Student: Here is the target, an acyl carrier protein from a Rhodospirillaceae bacterium: MTPTETISVMSLKKLTDLFRETFEDESLVLRPDLTARDVEKWDSFNHISLVIGIETIFDITLTTKEISAMGNVGDLIACLQGKDIDIAWGKDRF

And the starting nanobody: QVQLVESGGGLVQAGGSLRLSCAASGSTFGTKGMGWYRQAPGKQRELVAAITRNGLTAYADSVKGRFTLSRDNAKNTVYLQMNSLKPEDTAVYYCNVNLNSLYWGQGTQVTVSS

Predicted starting complex, target first:
Amino acid sequence: MTPTETISVMSLKKLTDLFRETFEDESLVLRPDLTARDVEKWDSFNHISLVIGIETIFDITLTTKEISAMGNVGDLIACLQGKDIDIAWGKDRF
Amino acid sequence: QVQLVESGGGLVQAGGSLRLSCAASGSTFGTKGMGWYRQAPGKQRELVAAITRNGLTAYADSVKGRFTLSRDNAKNTVYLQMNSLKPEDTAVYYCNVNLNSLYWGQGTQVTVSS
């Protein structure tokens, strides 16, 4: 592991990049309470696009229940952690 | 390398149906997400249908209720059943693996006459 990166930092960066690409917003910053109503292009169609990206990046399968139960990005992060993905919120220092 | 081959396009009268196929060569779809895009002349390519690894589908509002996306993993193929076709559906249709904008086939032309 390089001295400047951890697996959890890499995972959050991958997820952030995916959100920015999916919703065409390069300024988007993830936070636990971020919801679809906070993001202009986050409709049901782009939600499925996001799911496909997450499954690809982390090589997991999201169930229909998990997909429908995601109310915010905090829920998404918790779901990934429950699948043993090493991902955590950054400390917002540095 | 993966090559995507779309087929099943053609000329059809409004109200008709077509079934598009997408086959991958050189690799398997496995349990990957898939999508169908279309591009009409002078317009940007747009996603019209997508399917997750576990089979959950979503459709653009313009095709919802008329198009059905399905997959046959044994044949390494996805299908787009297009019913009640309209002239506005005229486009080149492309399939895509993981919705990755770097990897496109040649597409298949769909032309819907009034």

Where do they meet?

Tutor: Along the target's helix from Ser44 to Thr56 and the stretch that follows. The binder's framework residues Leu47 and Ala60 rest on target Phe45. Its CDR2 loop covers target Ile48, Val51, Ile52 and Ile67 and reaches Glu55 and Asp59, while CDR3 meets target Ser49, Ile52 and Thr56. Numbering is sequential along each chain, not an antibody scheme. All structures and binding effects here are computed, not measured, and may be mistaken.

Student: In CDR2, Ile51 grazes target Ile52, while Arg53 salt-bridges target Asp59 and hydrogen-bonds to Glu55 and Ile60. How does Ile51→Ser + Arg53→Ser affect the predicted favourability of binding?

Tutor: It is predicted to go down. No reliable binding pose emerges. Losing arginine's polar network is a plausible cause, though both residues change together.

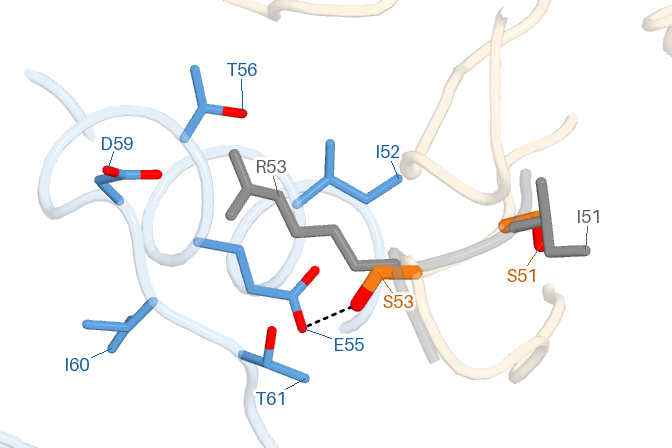
Arg53→Ser + Ile51→Ser near target Ile52, Glu55 and Asp59, with old side chains gray, new ones orange and target residues blue. The close-ups each come from a single predicted structure, whose polar contacts are dashed; the text follows the consensus of the predictions, so the two can differ.

Student: Is Lys32→Tyr + Arg53→Ser + Asn54→Leu predicted to bind worse? Besides that arginine, it replaces CDR1's Lys32, which has no stable contact, and CDR2's Asn54, which skims target Thr61 through Thr64.

Tutor: Yes, worse, the prediction says. The binder cannot be placed with confidence, and the missing arginine is again a suspect.

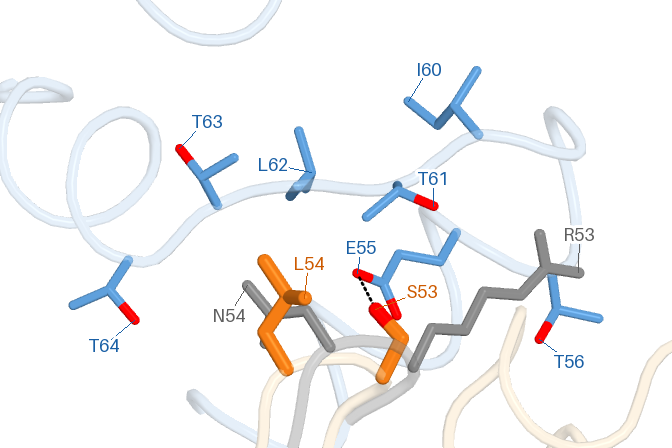
Arg53→Ser + Asn54→Leu near target Glu55 and Ile60 through Thr64.

Student: CDR2's Ala58 sits against target Phe45 and Ile48. Where does Ala58→Gly stand relative to the running best?

Tutor: Ahead in predicted binding, so it becomes the running best. Glycine only brushes those residues and binder Thr52 loses its packing with target Ile48, but binder Arg53 gains a hydrogen bond to target Glu55's backbone. Removing the methyl may let the loop settle more comfortably.

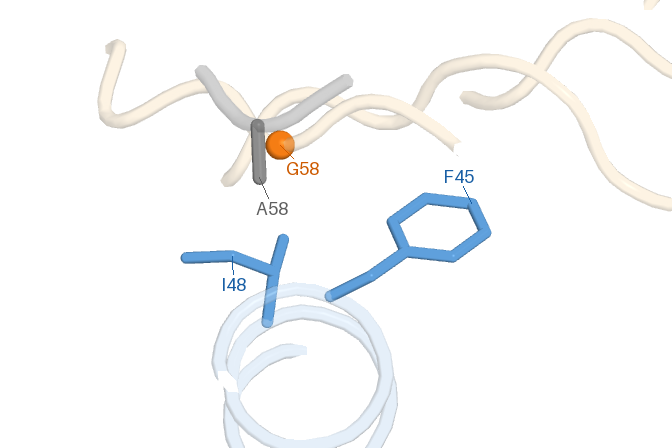
Ala58→Gly beside target Phe45 and Ile48.

Student: Binder Leu56 contacts target Ile48 and Ile67, binder Tyr59 grazes target Phe45, and CDR3's Leu99 lies against target Ser49 and Ile52. Is Leu56→Phe + Tyr59→His + Leu99→Met an improvement?

Tutor: No, a large predicted regression. Phe56 adds target Thr64 to its contacts, His59 stays peripheral, and Met99 loses target Ser49. The leucines may simply fit better; extra contact need not mean a better fit.

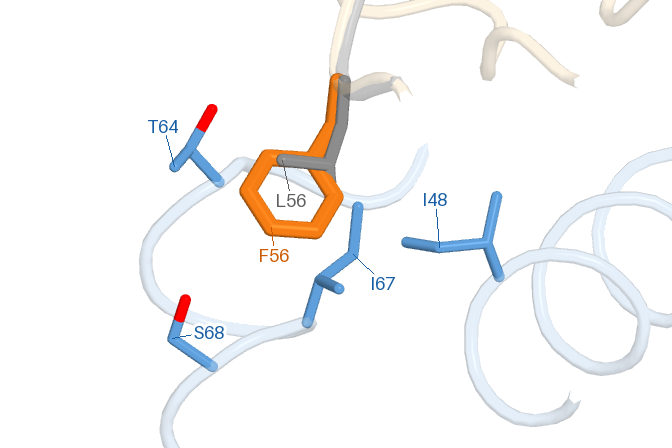
Leu56→Phe among target Ile48, Thr64 and Ile67.

Student: What does Thr52→Met + Asn54→Leu + Tyr59→Phe do to binding? CDR2's Thr52 rests on target Val51, while the other two make only glancing contact.

Tutor: Predicted favourability falls sharply, with no dependable pose. Methionine may be too long for threonine's place against the helix, but its effect is not isolated.

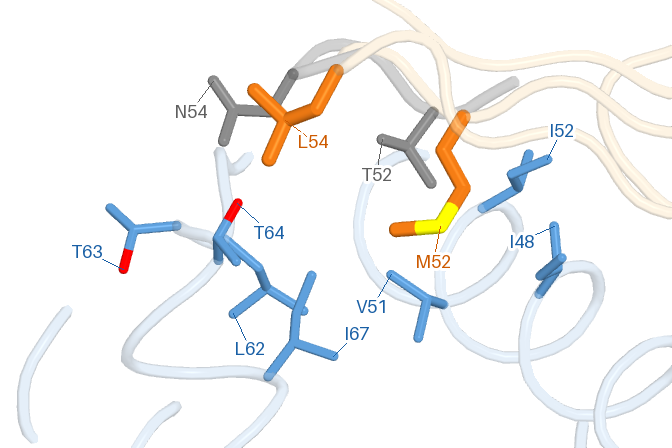
Thr52→Met + Asn54→Leu near target Val51, Ile52 and Leu62.

Student: Binder Gly58 only brushes target Phe45 and Ile48. Is Gly58→Ser expected to bind worse?

Tutor: Yes, worse, as modelled. Serine packs against both, and binder Asn54 gains hydrogen bonds to target Leu62 and Thr64, so the contacts don't explain the loss. Since alanine also trails glycine, this position may prefer no side chain.

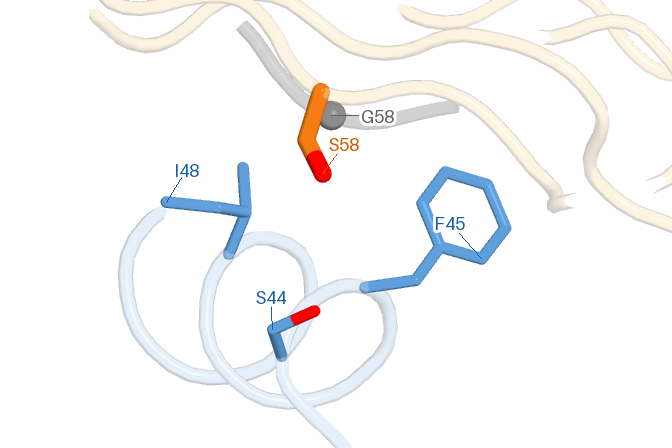
Gly58→Ser beside target Ser44, Phe45 and Ile48.

Student: Where does Arg53→Lys + Gly58→Val stand? It replaces that glycine and the arginine that bridges to target Asp59.

Tutor: Far behind the running best, as modelled, and without a convincing pose. Lysine keeps the charge but lacks arginine's spread of hydrogen-bond donors, and valine may crowd target Phe45.

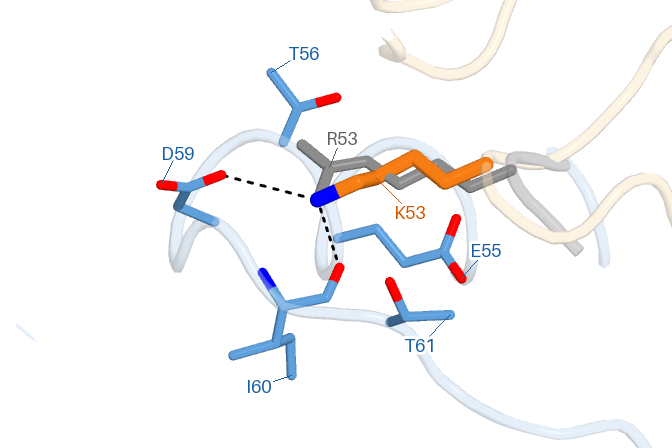
Arg53→Lys near target Glu55, Asp59 and Ile60.

Student: Does Arg53→Thr alone improve predicted binding? Alongside its salt bridge, the arginine bonds to the backbones of target Glu55 and Ile60.

Tutor: No, it is a predicted regression. Threonine hydrogen-bonds to target Glu55 but loses Asp59 and Ile60. This design isolates the position, suggesting that arginine's reach and charge suit this acidic patch.

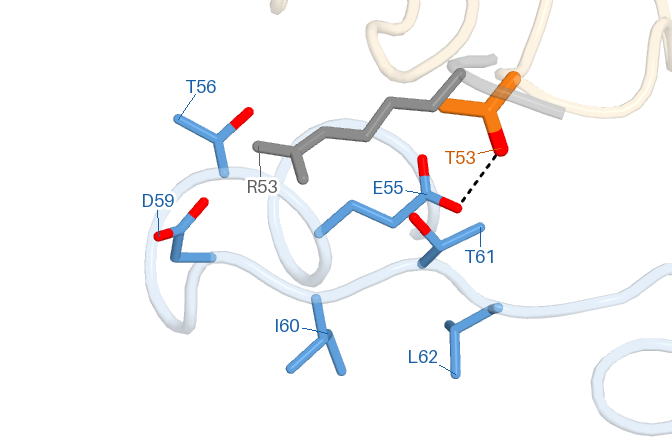
Arg53→Thr near target Glu55, Asp59 and Ile60.

Student: How is binding affected by Asn54→Phe + Thr57→Met + Gly58→Met? These CDR2 residues lightly touch, respectively, target Thr61 through Thr64, Ile48, and Phe45 with Ile48.

Tutor: Its computed favourability drops steeply, and no trustworthy pose remains. There may be too little room for so much added bulk.

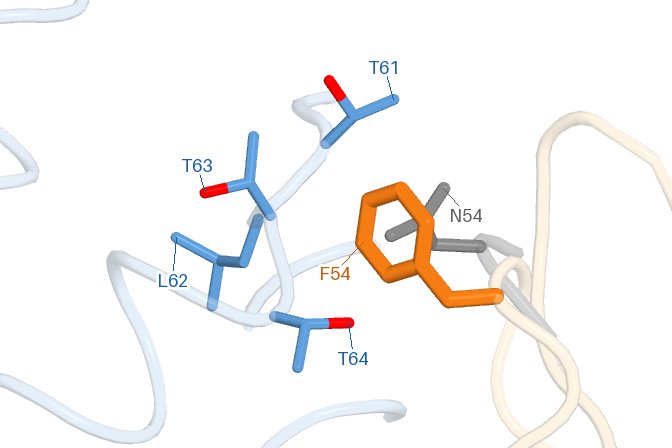
Asn54→Phe beside target Thr61 through Thr64.

Student: Is Met34→Val + Asn54→Ser + Asn98→Asp predicted to bind worse? CDR1's Met34 grazes target Ile52, Asn54 skims the target's loop, and CDR3's Asn98 hydrogen-bonds to target Thr56.

Tutor: No, it is predicted to bind better, and all three substitutions carry forward. Ser54 hydrogen-bonds to target Leu62's backbone, while Val34 and Asp98 keep their predecessors' contacts. The smaller serine may fit that loop better, though the credit cannot be divided.

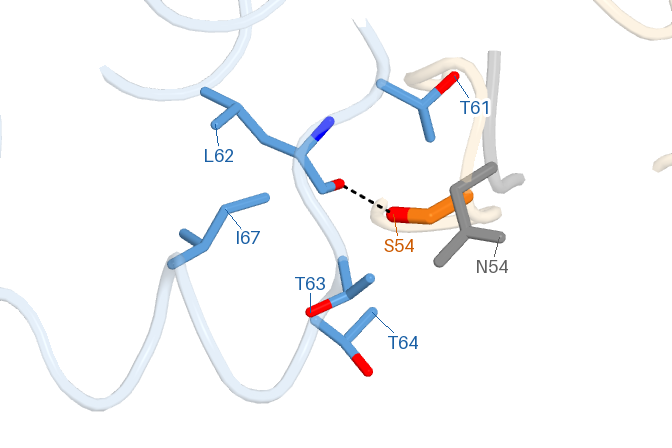
Asn54→Ser beside target Leu62, Thr63 and Thr64.

Student: Binder Thr52 now nestles against target Ile48, Val51 and Ile52. Where does Thr52→Asp + Arg53→Lys + Tyr59→Leu stand, given that it also alters the bridge to target Asp59 and the light contact with Phe45?

Tutor: Far behind in the prediction, with no clear pose. Burying a carboxylate against hydrophobic side chains is usually costly, and losing arginine probably compounds it.

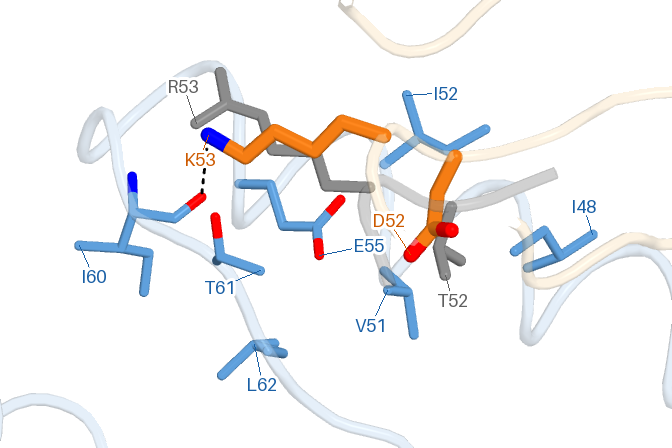
Arg53→Lys + Thr52→Asp near target Ile48, Val51, Ile52 and Glu55.

Student: Phe29 and Thr31 in CDR1 and Asn100 in CDR3 have no lasting target contact. Is Phe29→Leu + Thr31→Asn + Asn100→Arg an improvement?

Tutor: Yes, a predicted improvement, and the new running best. Arg100 forms a salt bridge with target Glu21, while the other two remain out of steady contact. That charge pair is the likeliest explanation, though it is not tested alone.

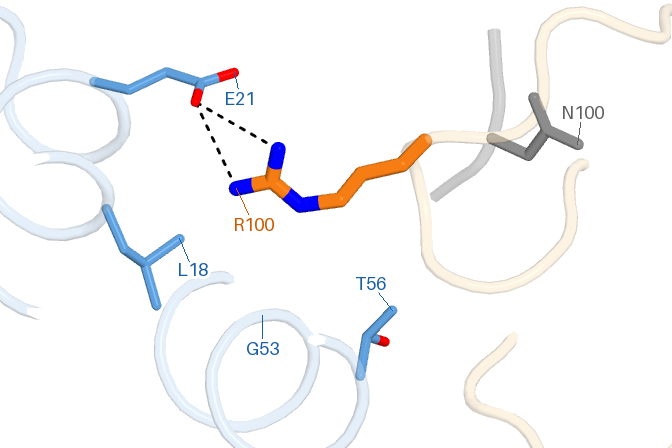
Asn100→Arg near target Leu18 and Glu21.

Student: What happens to binding with Gly33→Glu + Tyr59→Glu + Asp98→Gly? CDR1's Gly33 brushes target Ile52, Tyr59 brushes target Phe45, and Asp98 bonds to target Thr56.

Tutor: It is essentially unaffected in the prediction, so the running best stays. Gly98 loses the bond to target Thr56, but Glu33 bonds there instead and packs against target Ile52, while approaching the like-charged target Glu55. Gains and costs may cancel.

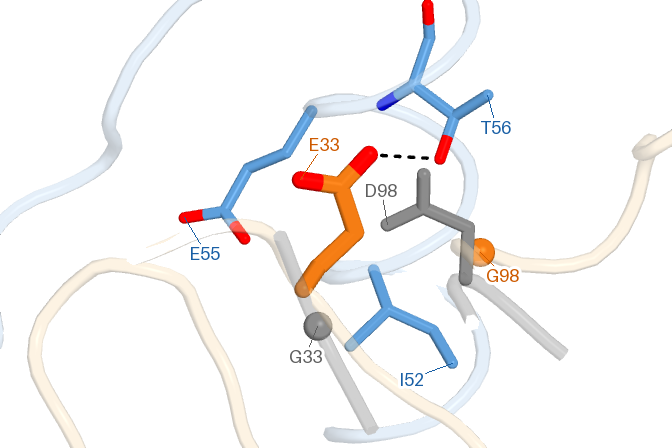
Gly33→Glu + Asp98→Gly around target Ile52, Glu55 and Thr56.

Student: In CDR2, Ala50 skims target Phe45, Ile48 and Ile52, Ser54 bonds to target Leu62's backbone, and Leu56 lies against target Ile48 and Ile67. Is Ala50→Tyr + Ser54→Phe + Leu56→Ser expected to bind worse?

Tutor: Yes, far worse in the prediction, and its placement becomes uncertain. Two aromatic rings may overfill spaces that held small side chains, while serine probably cannot cover the target's isoleucines as leucine does.

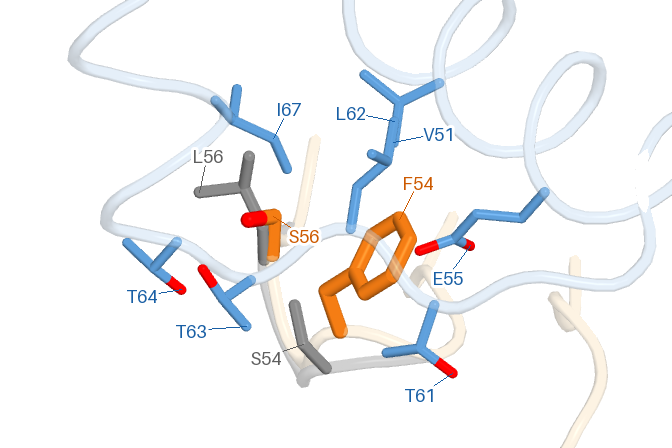
Ser54→Phe + Leu56→Ser laid onto the earlier design's pose, near target Leu62, Thr64 and Ile67.

Student: Where does Val34→Ile + Tyr59→Met stand? Binder Val34 currently has no stable contact, and Tyr59 just reaches target Phe45.

Tutor: About level with the running best, as computed, and neither substitution is kept. Ile34 grazes target Ile52 and Met59 grazes target Phe45, probably too lightly to matter.

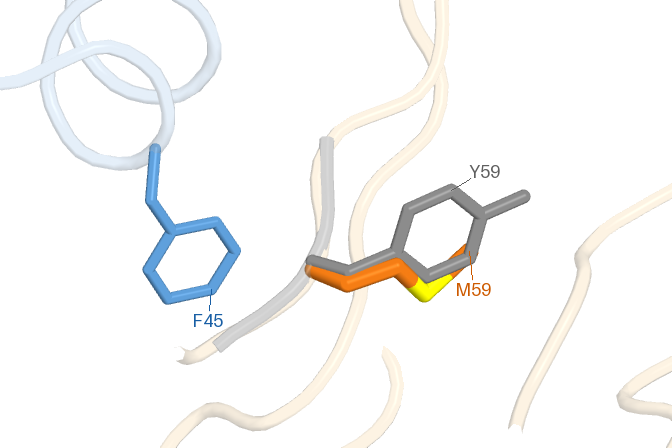
Tyr59→Met beside target Phe45.

Student: Does Arg53→Glu + Ser54→Asn + Tyr59→Glu represent an improvement? The arginine pairs with target Asp59, the serine bonds to target Leu62, and the tyrosine brushes target Phe45.

Tutor: No, a severe predicted regression, with no reliable pose. Reversing the charge at binder position 53 would put a carboxylate beside target Glu55 and Asp59, likely turning attraction into repulsion.

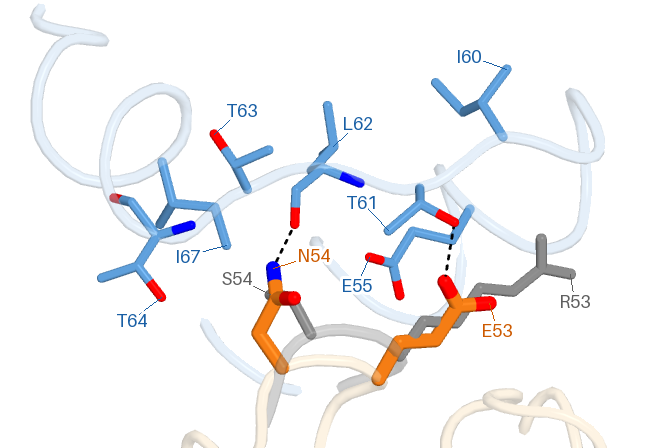
Arg53→Glu + Ser54→Asn near target Glu55 and Ile60 through Thr64.

Student: How does Ile51→Lys + Arg100→Tyr affect binding? Binder Ile51 lightly touches target Ile52, and Arg100 salt-bridges target Glu21.

Tutor: Modelled favourability goes down a long way. Lys51 still only grazes target Ile52. Tyr100 trades the salt bridge for packing against target Leu18 and Gly53, and binder Leu99 loses target Ser49. The missing charge pair may matter, and lysine could also unsettle CDR2, since that isoleucine usually faces a nanobody's core.

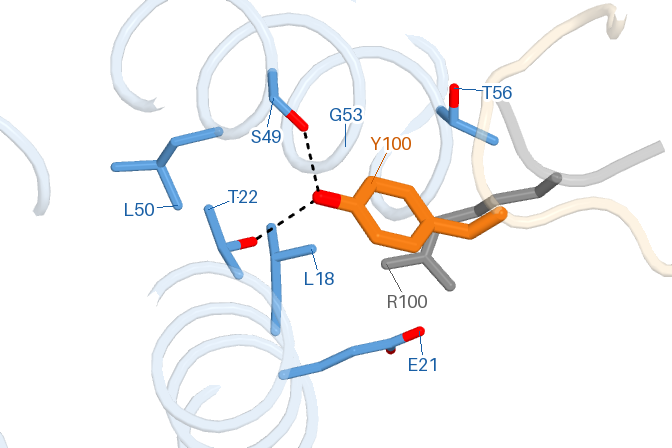
Arg100→Tyr among target Leu18, Glu21 and Gly53.

Student: Is Ile51→Lys + Ser54→Glu + Leu99→Met predicted to bind worse? Along with that isoleucine, it replaces the serine bonded to target Leu62 and the leucine resting on target Ser49 and Ile52.

Tutor: Yes, much worse, as computed. Glu54 packs against target Thr63 and hydrogen-bonds to Thr64, Lys51 and Met99 keep the old contacts, and binder Arg53 loses its packing with target Ile60. Those shifts hardly explain so large a drop. Lys51, shared with the previous design, is a suspect, though never isolated.

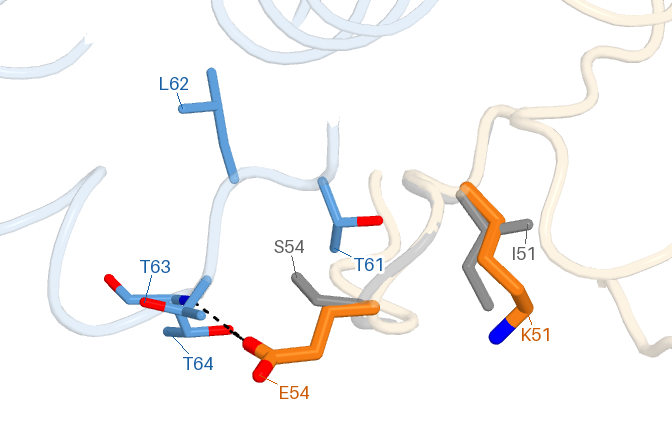
Ser54→Glu + Ile51→Lys with target Thr61 through Thr64.

Student: Where does Ser54→Ala + Thr57→Ala stand? Binder Ser54 has its bond to target Leu62's backbone, and Thr57 just reaches target Ile48.

Tutor: Ahead of the running best in predicted binding, so both substitutions are kept. Ala54 gives up the hydrogen bond and only skims target Glu55 and Thr61 through Thr63, while Ala57 still grazes target Ile48. The contacts don't account for the gain. Perhaps small nonpolar side chains sit here more easily, with less water to shed.

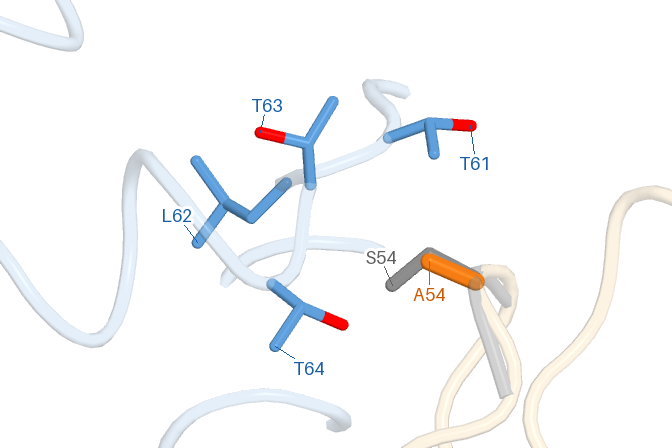
Ser54→Ala beside target Thr61 through Thr64.

Student: Which design is best overall?

Tutor: That last one, which has a confidently modelled interface and is predicted to bind far better than the start. It carries Phe29→Leu + Thr31→Asn + Met34→Val + Asn54→Ala + Thr57→Ala + Ala58→Gly + Asn98→Asp + Asn100→Arg.

Its sequence is: QVQLVESGGGLVQAGGSLRLSCAASGSTLGNKGVGWYRQAPGKQRELVAAITRAGLAGYADSVKGRFTLSRDNAKNTVYLQMNSLKPEDTAVYYCNVDLRSLYWGQGTQVTVSS

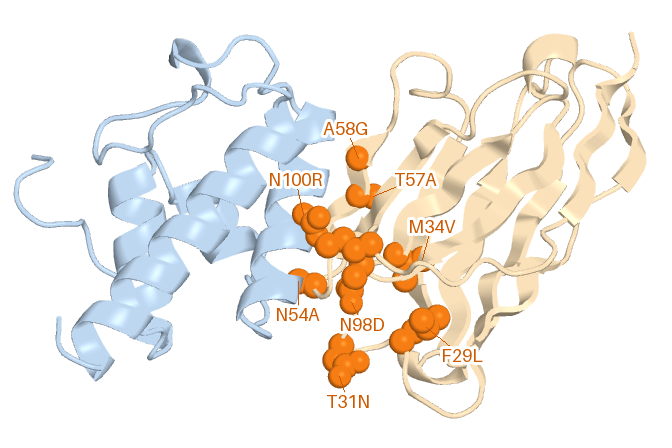
The final complex, with the target pale blue, the binder pale orange and side chains that differ from the start as orange spheres.

Student: So what does this target want from a binder?

Tutor: The predictions favour a snug, mostly hydrophobic centre flanked by two arginines. Binder Leu47 and Ala60 cover target Phe45, binder Thr52 meets target Val51 and Ile52, binder Leu56 lies on target Ile48 and Ile67, and binder Leu99 on target Ser49 and Ile52. Binder Arg53 is the best-supported anchor, pairing with target Asp59 and bonding to the nearby backbone; every design that replaces it falls behind. Binder Arg100 reaches target Glu21, and binder Asp98 gives target Thr56 a hydrogen-bond partner.

They also favour small residues in the binder's CDR2: glycine at 58, supported by single substitutions, and alanines at 54 and 57, supported as a pair. Binder positions 34 and 59 look more tolerant. They argue against added bulk in CDR2, negative charge at 52 or 53, and lysine at 51, though that evidence comes mostly from combined substitutions. Throughout, a comfortable fit appears to count for more than extra contacts.